The target is a copper-binding protein from Weissella.

Target sequence: MANFKVTMQLDDLSCPSCMIKIQKALTGQPGLSKLNVLFNASKIKLVLDDTANNIENIQNILNHLGYPVQKVTVKE

Starting binder sequence: SIAAKIRRLRELRDQVKAAKTLAEKERIAIKAFGISDFLYEYLDSEGGKMDDSNPDYRATKNIVLEILDILAAAEASG

Computed backbone of the complex, before any changes:
């Protein structure tokens, strides 16, 4: 099982309610752990199990919520 | 120090709880998130210290989630 550290840079988050929406949407997803939304940095940090989920799916969820991802960094 | 920043987070959480309006709660929460962002970046840079076995990570995460719960409750009552 591969666990990848993922950092997603978003457009600037305008209010803390954005954090709530993102947190709730991603908490329900399989294969994501150590999920942390960094409000002032407008970043999401998480650990991905790539057998249970994938970056494209996470980006699609965020895009549908109105928080398009500008940059993705992946580390083993 | 990390312990000092976590103490400040707890103080700000209590201030979010005590604030009278959603706007005031959000303003205080944004100050708290400046500190939690720093803590997360610091813990991430320390080679895997962003882990539930780390009490500093757990404390930071729990305070952030608690603040978000307070904000969500305030939004629901508005």
């Amino acid at each position: 099982m591969a666990n990848f550290k993922v950092t997603m840079q978003l457009d600037d988050l305008s209010c803390p309610s954005c954090m709530i929406k993102i947190q709730k949407a991603l908490t329900g997803q399989p294969g994501l752990s150590k999920l942390n939304v960094l409000f002032n940095a407008s970043k999401i940090k998480l650990v991905l199990d790539d057998t249970a989920n994938n970056i494209e799916n996470i980006q699609n969820i965020l895009n549908h919520l109105g928080y398009p991802v500008q940059k993705v960094t992946v580390k083993e | 120090s990390i312990a000092a920043k976590i103490r400040r987070l707890r103080e700000l959480r209590d201030q979010v709880k005590a604030a009278k309006t959603l706007a005031e709660k959000e303003r205080i929460a944004i100050k708290a998130f400046g500190i939690s962002d720093f803590l997360y970046e610091y813990l991430d840079s320390e080679g895997g210290k962003m882990d539930d076995s780390n009490p500093d990570y757990r404390a930071t995460k729990n305070i952030v989630l608690e603040i978000l719960d307070i904000l969500a409750a305030a939004e629901a009552s508005g």

Every structure and binding effect we discuss is a model prediction, and none is an experimental measurement.

## Design 1

We begin with two binder replacements, E41->Y in helix 2 and E75->R in helix 3, and the design is far less likely to bind, by the model. Originally, E41 lies against target L38 and forms salt bridges with target K43 and K45, while E75 only grazes target S17 and I20. The variant has no reliable pose, so we cannot read its contacts. Losing the negative charge beside those lysines is a plausible cause, though R75 may contribute. The starting binder remains the current lead.

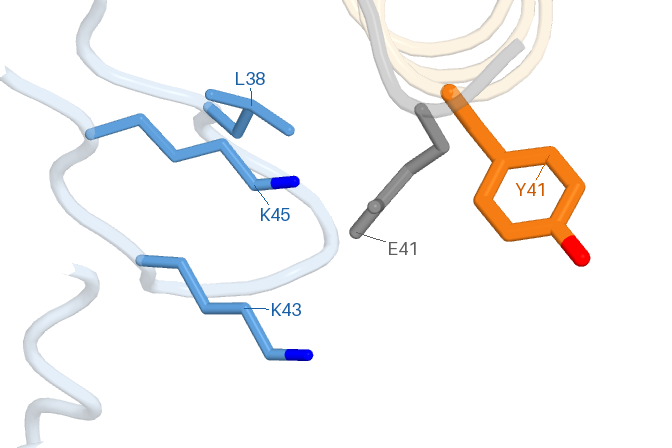
E41->Y beside target L38, K43 and K45, with the old side chain gray, the new one orange and target residues blue. The close-ups each come from a single predicted structure, whose polar contacts are dashed; the description keeps to bonds found in a majority of the models.

## Design 2

Next come D44->Y in helix 2, M50->D in the following loop and Y57->L in helix 3. Together they underperform in silico. Position 44 gives up salt bridges to target K5 and K45 for simple packing against them. D50 loses methionine's contact with target N36 and K45. L57 cannot make tyrosine's hydrogen bond to N36, and binder Y40 loses its bond to N36 too. Any of these losses could matter, and we keep none of the replacements.

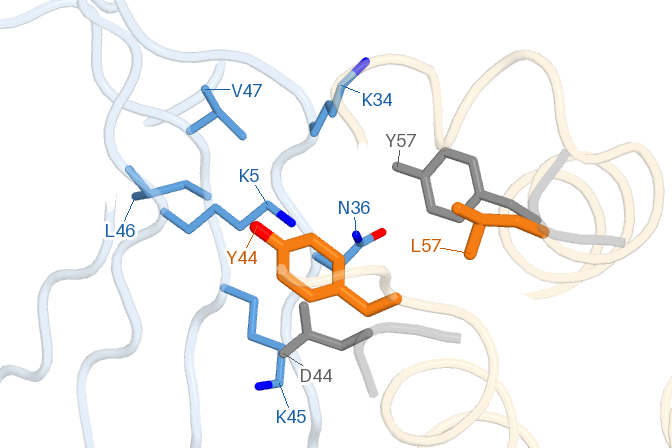
D44->Y and Y57->L, with target K5, N36 and K45 among the residues shown.

## Design 3

With E75->Y alone, near the end of helix 3, we expect a stronger binder. Where glutamate hardly reaches the target, tyrosine rests against its S17 and I20 and hydrogen-bonds to the S17 backbone. The ring probably covers nonpolar surface that a carboxylate suits poorly, outweighing a lost contact between binder L65 and target Q23. This becomes the current lead.

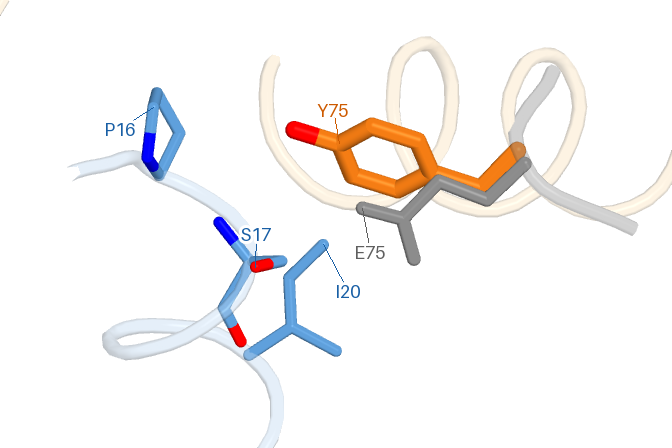
E75->Y near target P16, S17 and I20.

## Design 4

Pairing F33->Y in helix 2 with Y57->L is predicted to destabilize the complex severely. F33 sits against target P16, M19 and F39, a nonpolar patch that may have little use for a hydroxyl, and Y33 loses P16. L57 again gives up the bond to target N36, as does binder Y40. Binder L71 also leaves P16, and Y75 loses its hydrogen bond. We cannot divide the blame, and both replacements are dropped.

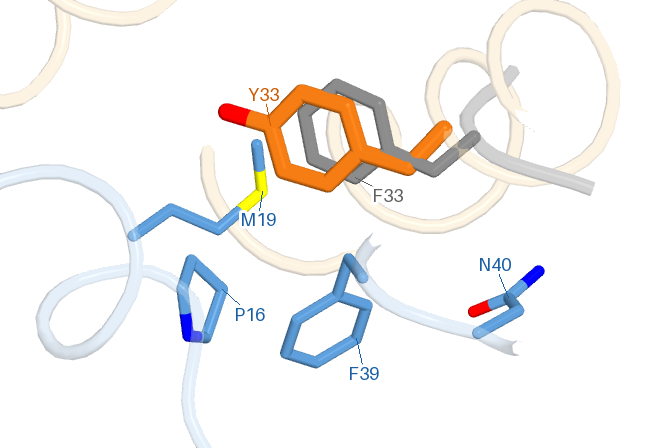
F33->Y among target P16, M19, F39 and N40.

## Design 5

V64->M, in helix 3, underperforms the current lead in silico. Methionine only brushes target M19, just as valine does, while binder L71 loses contact with target P16. The longer chain may disturb nearby packing without adding any of its own. Valine stays.

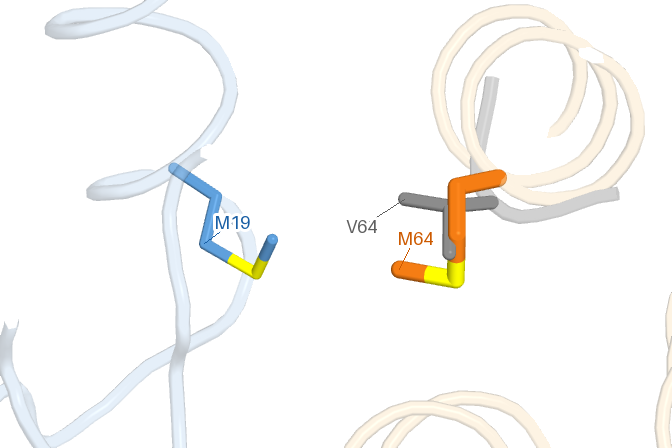
V64->M next to target M19.

## Design 6

Now we combine A3->S in helix 1 with K61->T in helix 3, and the model finds binding more likely. Position 3 has no lasting contact with the target in either form. K61 merely skims target N36, whereas T61 hydrogen-bonds to it. A short hydroxyl side chain meeting that amide is the likelier explanation, although neither replacement is tested alone. Both enter the current lead.

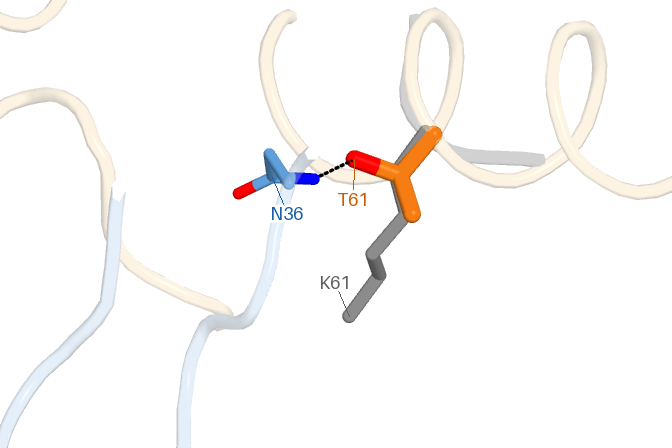
K61->T beside target N36.

## Design 7

Y75->E restores the original residue in helix 3 and gives an expected weaker binder. The packing against target S17 and I20 fades to a slight touch, and the bond to the S17 backbone disappears. This mirrors design 3, so we keep tyrosine.

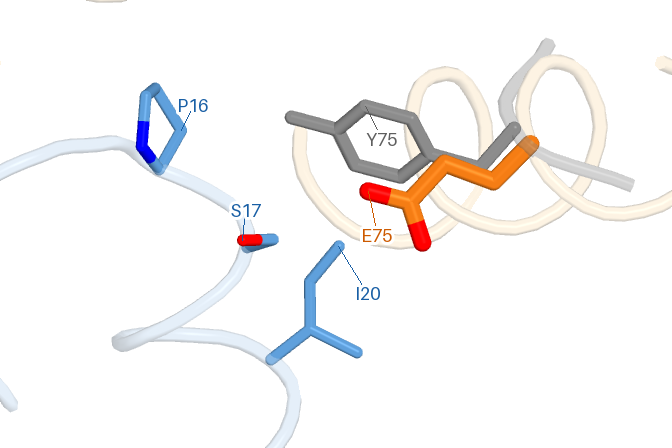
Y75->E near target P16, S17 and I20.

## Design 8

Here we have S45->E in helix 2, M50->A in the loop and Y57->E in helix 3. The combination outperforms the current lead in silico. Position 45 stays out of steady contact, and E57 preserves the hydrogen bond to target N36 without the ring's packing.

The loop changes more. M50 lies against target N36 and K45, but A50 settles against target N3, F4 and V47. The backbones of binder A50 and D52 now hydrogen-bond to target K34, and that of G48 to target K5. Binder L65 regains target Q23, while binder E26 leaves target P16 and D51 loses its salt bridge to K34. Perhaps the small alanine lets the loop approach the target's strands, but we cannot credit it alone. All three replacements carry forward.

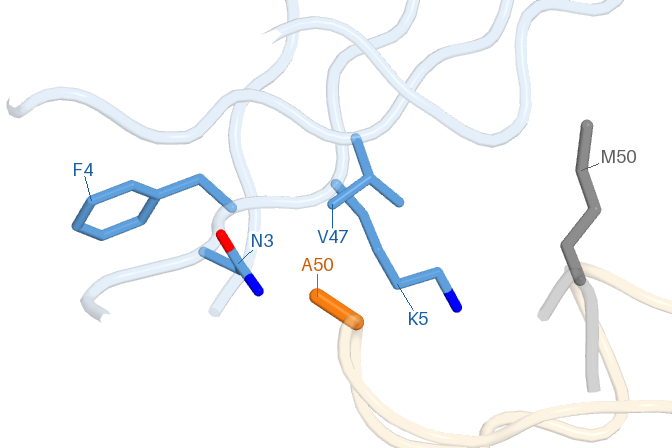
M50->A near target N3, F4, K5 and V47, with the old binder overlaid on the new pose.

## Design 9

V64->T, back in helix 3, is predicted to destabilize the complex. The faint contact with target M19 goes, as does the bond from binder E57 to target N36, though binder A72 gains contact with target I20. Threonine is about valine's size but polar. Taken with design 5, this suggests that the position prefers something both compact and nonpolar, and we retain valine.

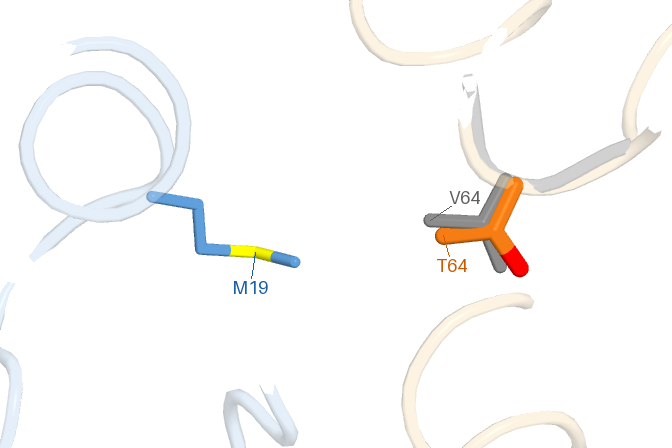
V64->T next to target M19.

## Design 10

D44->Y in helix 2, together with K49->Y in the loop, gives what is expected to be a much weaker binder. K49 only skirts the target, while Y49 lies against its K5, K45 and L46 and hydrogen-bonds to its T7. Binder E46 and G47 gain polar contacts too. However, Y44 loses aspartate's salt bridges to K5 and K45, binder G48 loses its bond to K5, and binder A50 leaves target N3 and F4. The new contacts apparently cannot repay those losses, and the current lead stands.

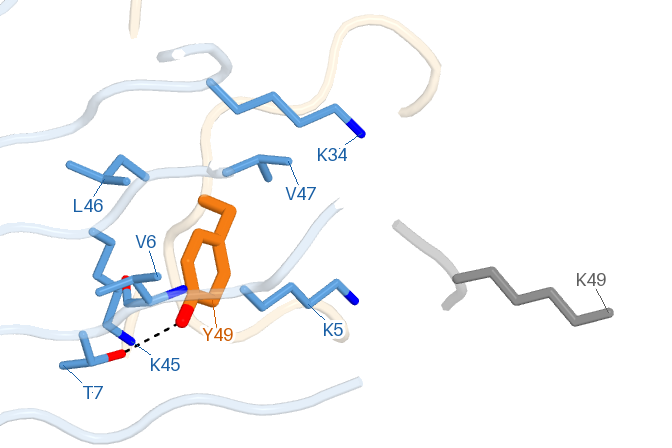
K49->Y near target K5, T7, K45 and L46, with the old binder overlaid on the new pose.

## Design 11

The loop replacement D51->M leaves predicted binding essentially unchanged. Aspartate hydrogen-bonds to target N3, and methionine leans against the same residue. One kind of contact seems able to substitute for the other here. With no clear gain, D51 stays.

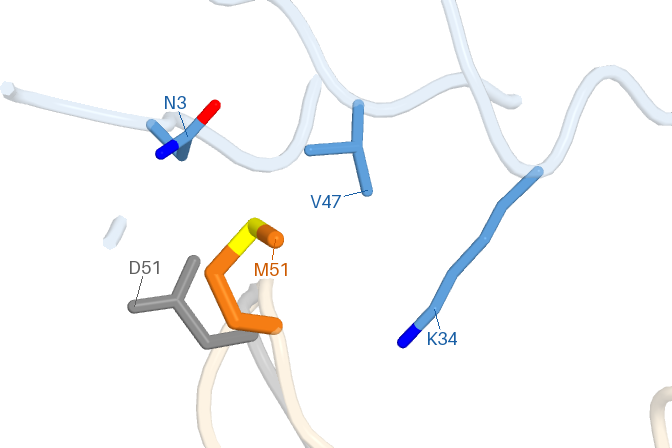
D51->M near target N3, K34 and V47.

## Design 12

By the model, A72->P in helix 3 makes binding less likely. Proline makes fuller contact with target I20 than alanine does, so the contacts do not explain the result. Proline lacks a backbone amide hydrogen and may strain the helix. We keep alanine.

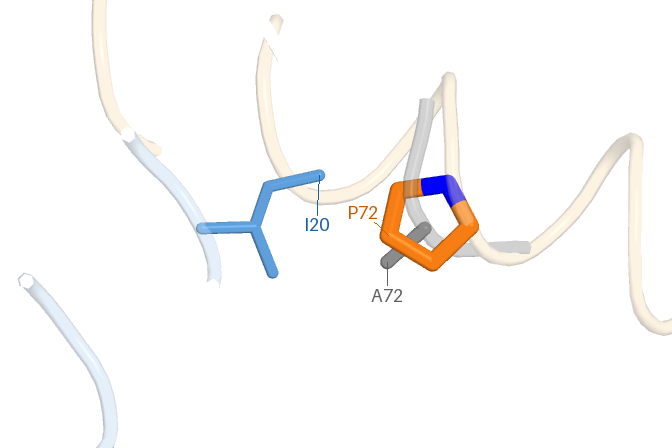
A72->P beside target I20.

## Design 13

L71->N, also in helix 3, underperforms by a wide margin in silico. Leucine rests against target P16, whereas asparagine makes no consistent contact. Binder E26 picks up P16 and A72 picks up target I20, without rescuing the design. The proline ring appears to need a nonpolar partner here, so L71 remains.

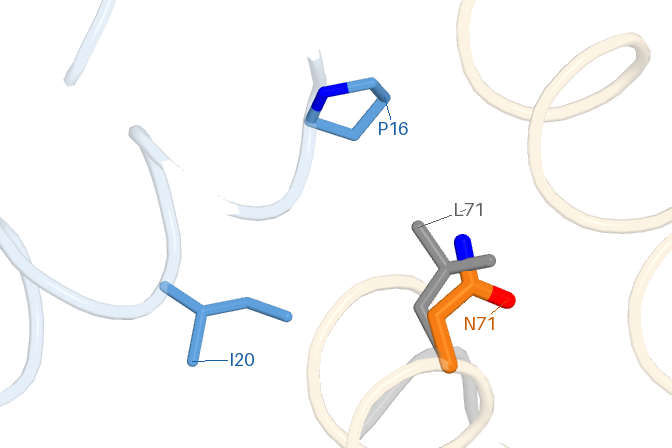
L71->N near target P16 and I20.

## Design 14

We change helix 3 with L68->R, A72->L and Y75->F, and the prediction is a greatly destabilized complex. L68 covers target M19 and I20, while R68 shifts to I20 and Q23. L72 gains contact with I20, and F75 keeps tyrosine's contacts with target S17 and I20. Meanwhile, binder F33 and L71 both lose target P16, and L65 loses Q23. A charge on this nonpolar patch, or crowding around I20, could be responsible. None of the three is kept.

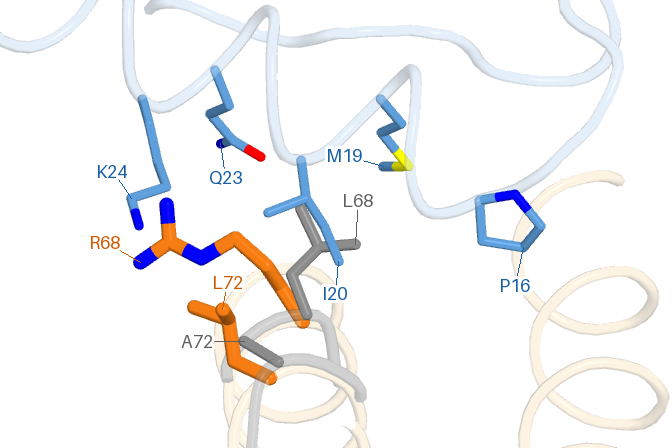
L68->R and A72->L near target P16, M19, I20 and Q23.

## Design 15

With A50->E in the loop and E57->Q in helix 3, the binder is expected to be weaker. E50 loses alanine's fit against target N3, F4 and V47 and its backbone bond to target K34. Binder G48 also lets go of target K5, and Q57 no longer hydrogen-bonds to target N36. Like aspartate in design 2, an acid at position 50 finds no steady partner, though neither is tested alone. The current lead is unchanged.

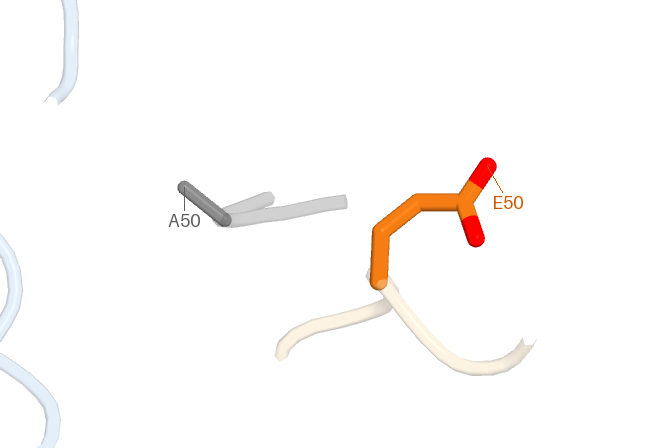
A50->E with the old binder overlaid on the new pose and no target residue near enough to draw.

## Design 16

E57->Y and Y75->E, both in helix 3, make binding much less likely in the model. Y57 keeps the bond to target N36 and adds packing, but E75 largely withdraws from target S17 and I20. In the binder's loop, G48 loses target K5 and A50 loses target N3 and F4. Design 7 already shows a cost for E75, and the loop changes hint that position 57 influences how the loop sits. Both replacements are set aside.

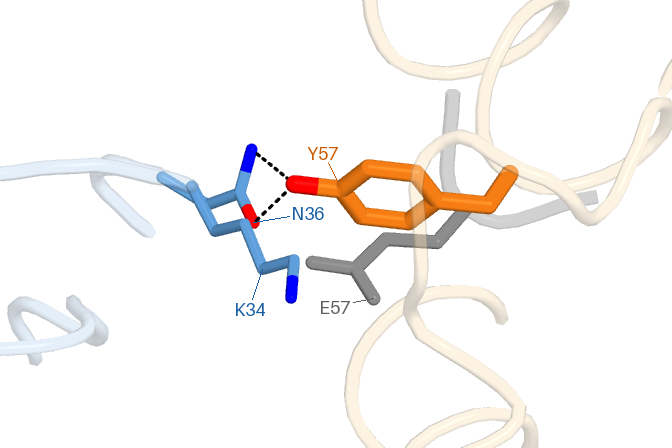
E57->Y near target K34 and N36.

## What this target wants

The best overall is design 8, which far outperforms the starting binder in silico and has a confidently predicted interface. It carries A3->S, S45->E, M50->A, Y57->E, K61->T and E75->Y.

Final binder sequence: SISAKIRRLRELRDQVKAAKTLAEKERIAIKAFGISDFLYEYLDEEGGKADDSNPDERATTNIVLEILDILAAAYASG

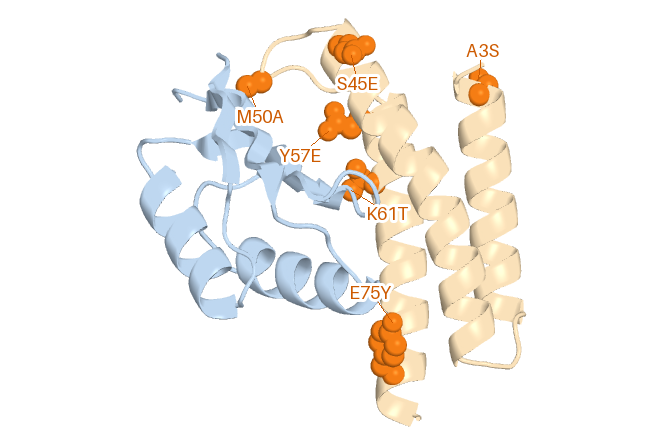
The final complex, with the target pale blue, the binder pale orange and side chains that differ from the start as orange spheres.

The predictions favor nonpolar cover for target P16, M19, I20 and F39, supplied by binder I30, F33, L68 and L71. Binder Y75 extends that cover to target S17 and I20. The support from single replacements is clearest for leucine at 71, tyrosine at 75 and valine at 64.

Along the target's strands, they favor polar partners. Binder E41 and D44 offer negative charge to target K5, K43 and K45, while binder Y40, E57 and T61 hydrogen-bond to target N36. Binder D37, which is never varied, bonds to the backbone of target F39, N40 and A41. A small residue at binder position 50 accompanies a loop that lies close enough to bond through its backbone, and position 51 tolerates aspartate or methionine.

The predictions argue against polar replacements at binder positions 64 and 71, methionine at 64, proline at 72 and glutamate at 75. More tentatively, since the evidence comes from combined replacements, they disfavor tyrosine at 33, 41 or 44, acids at 50, leucine at 57 and arginine at 68.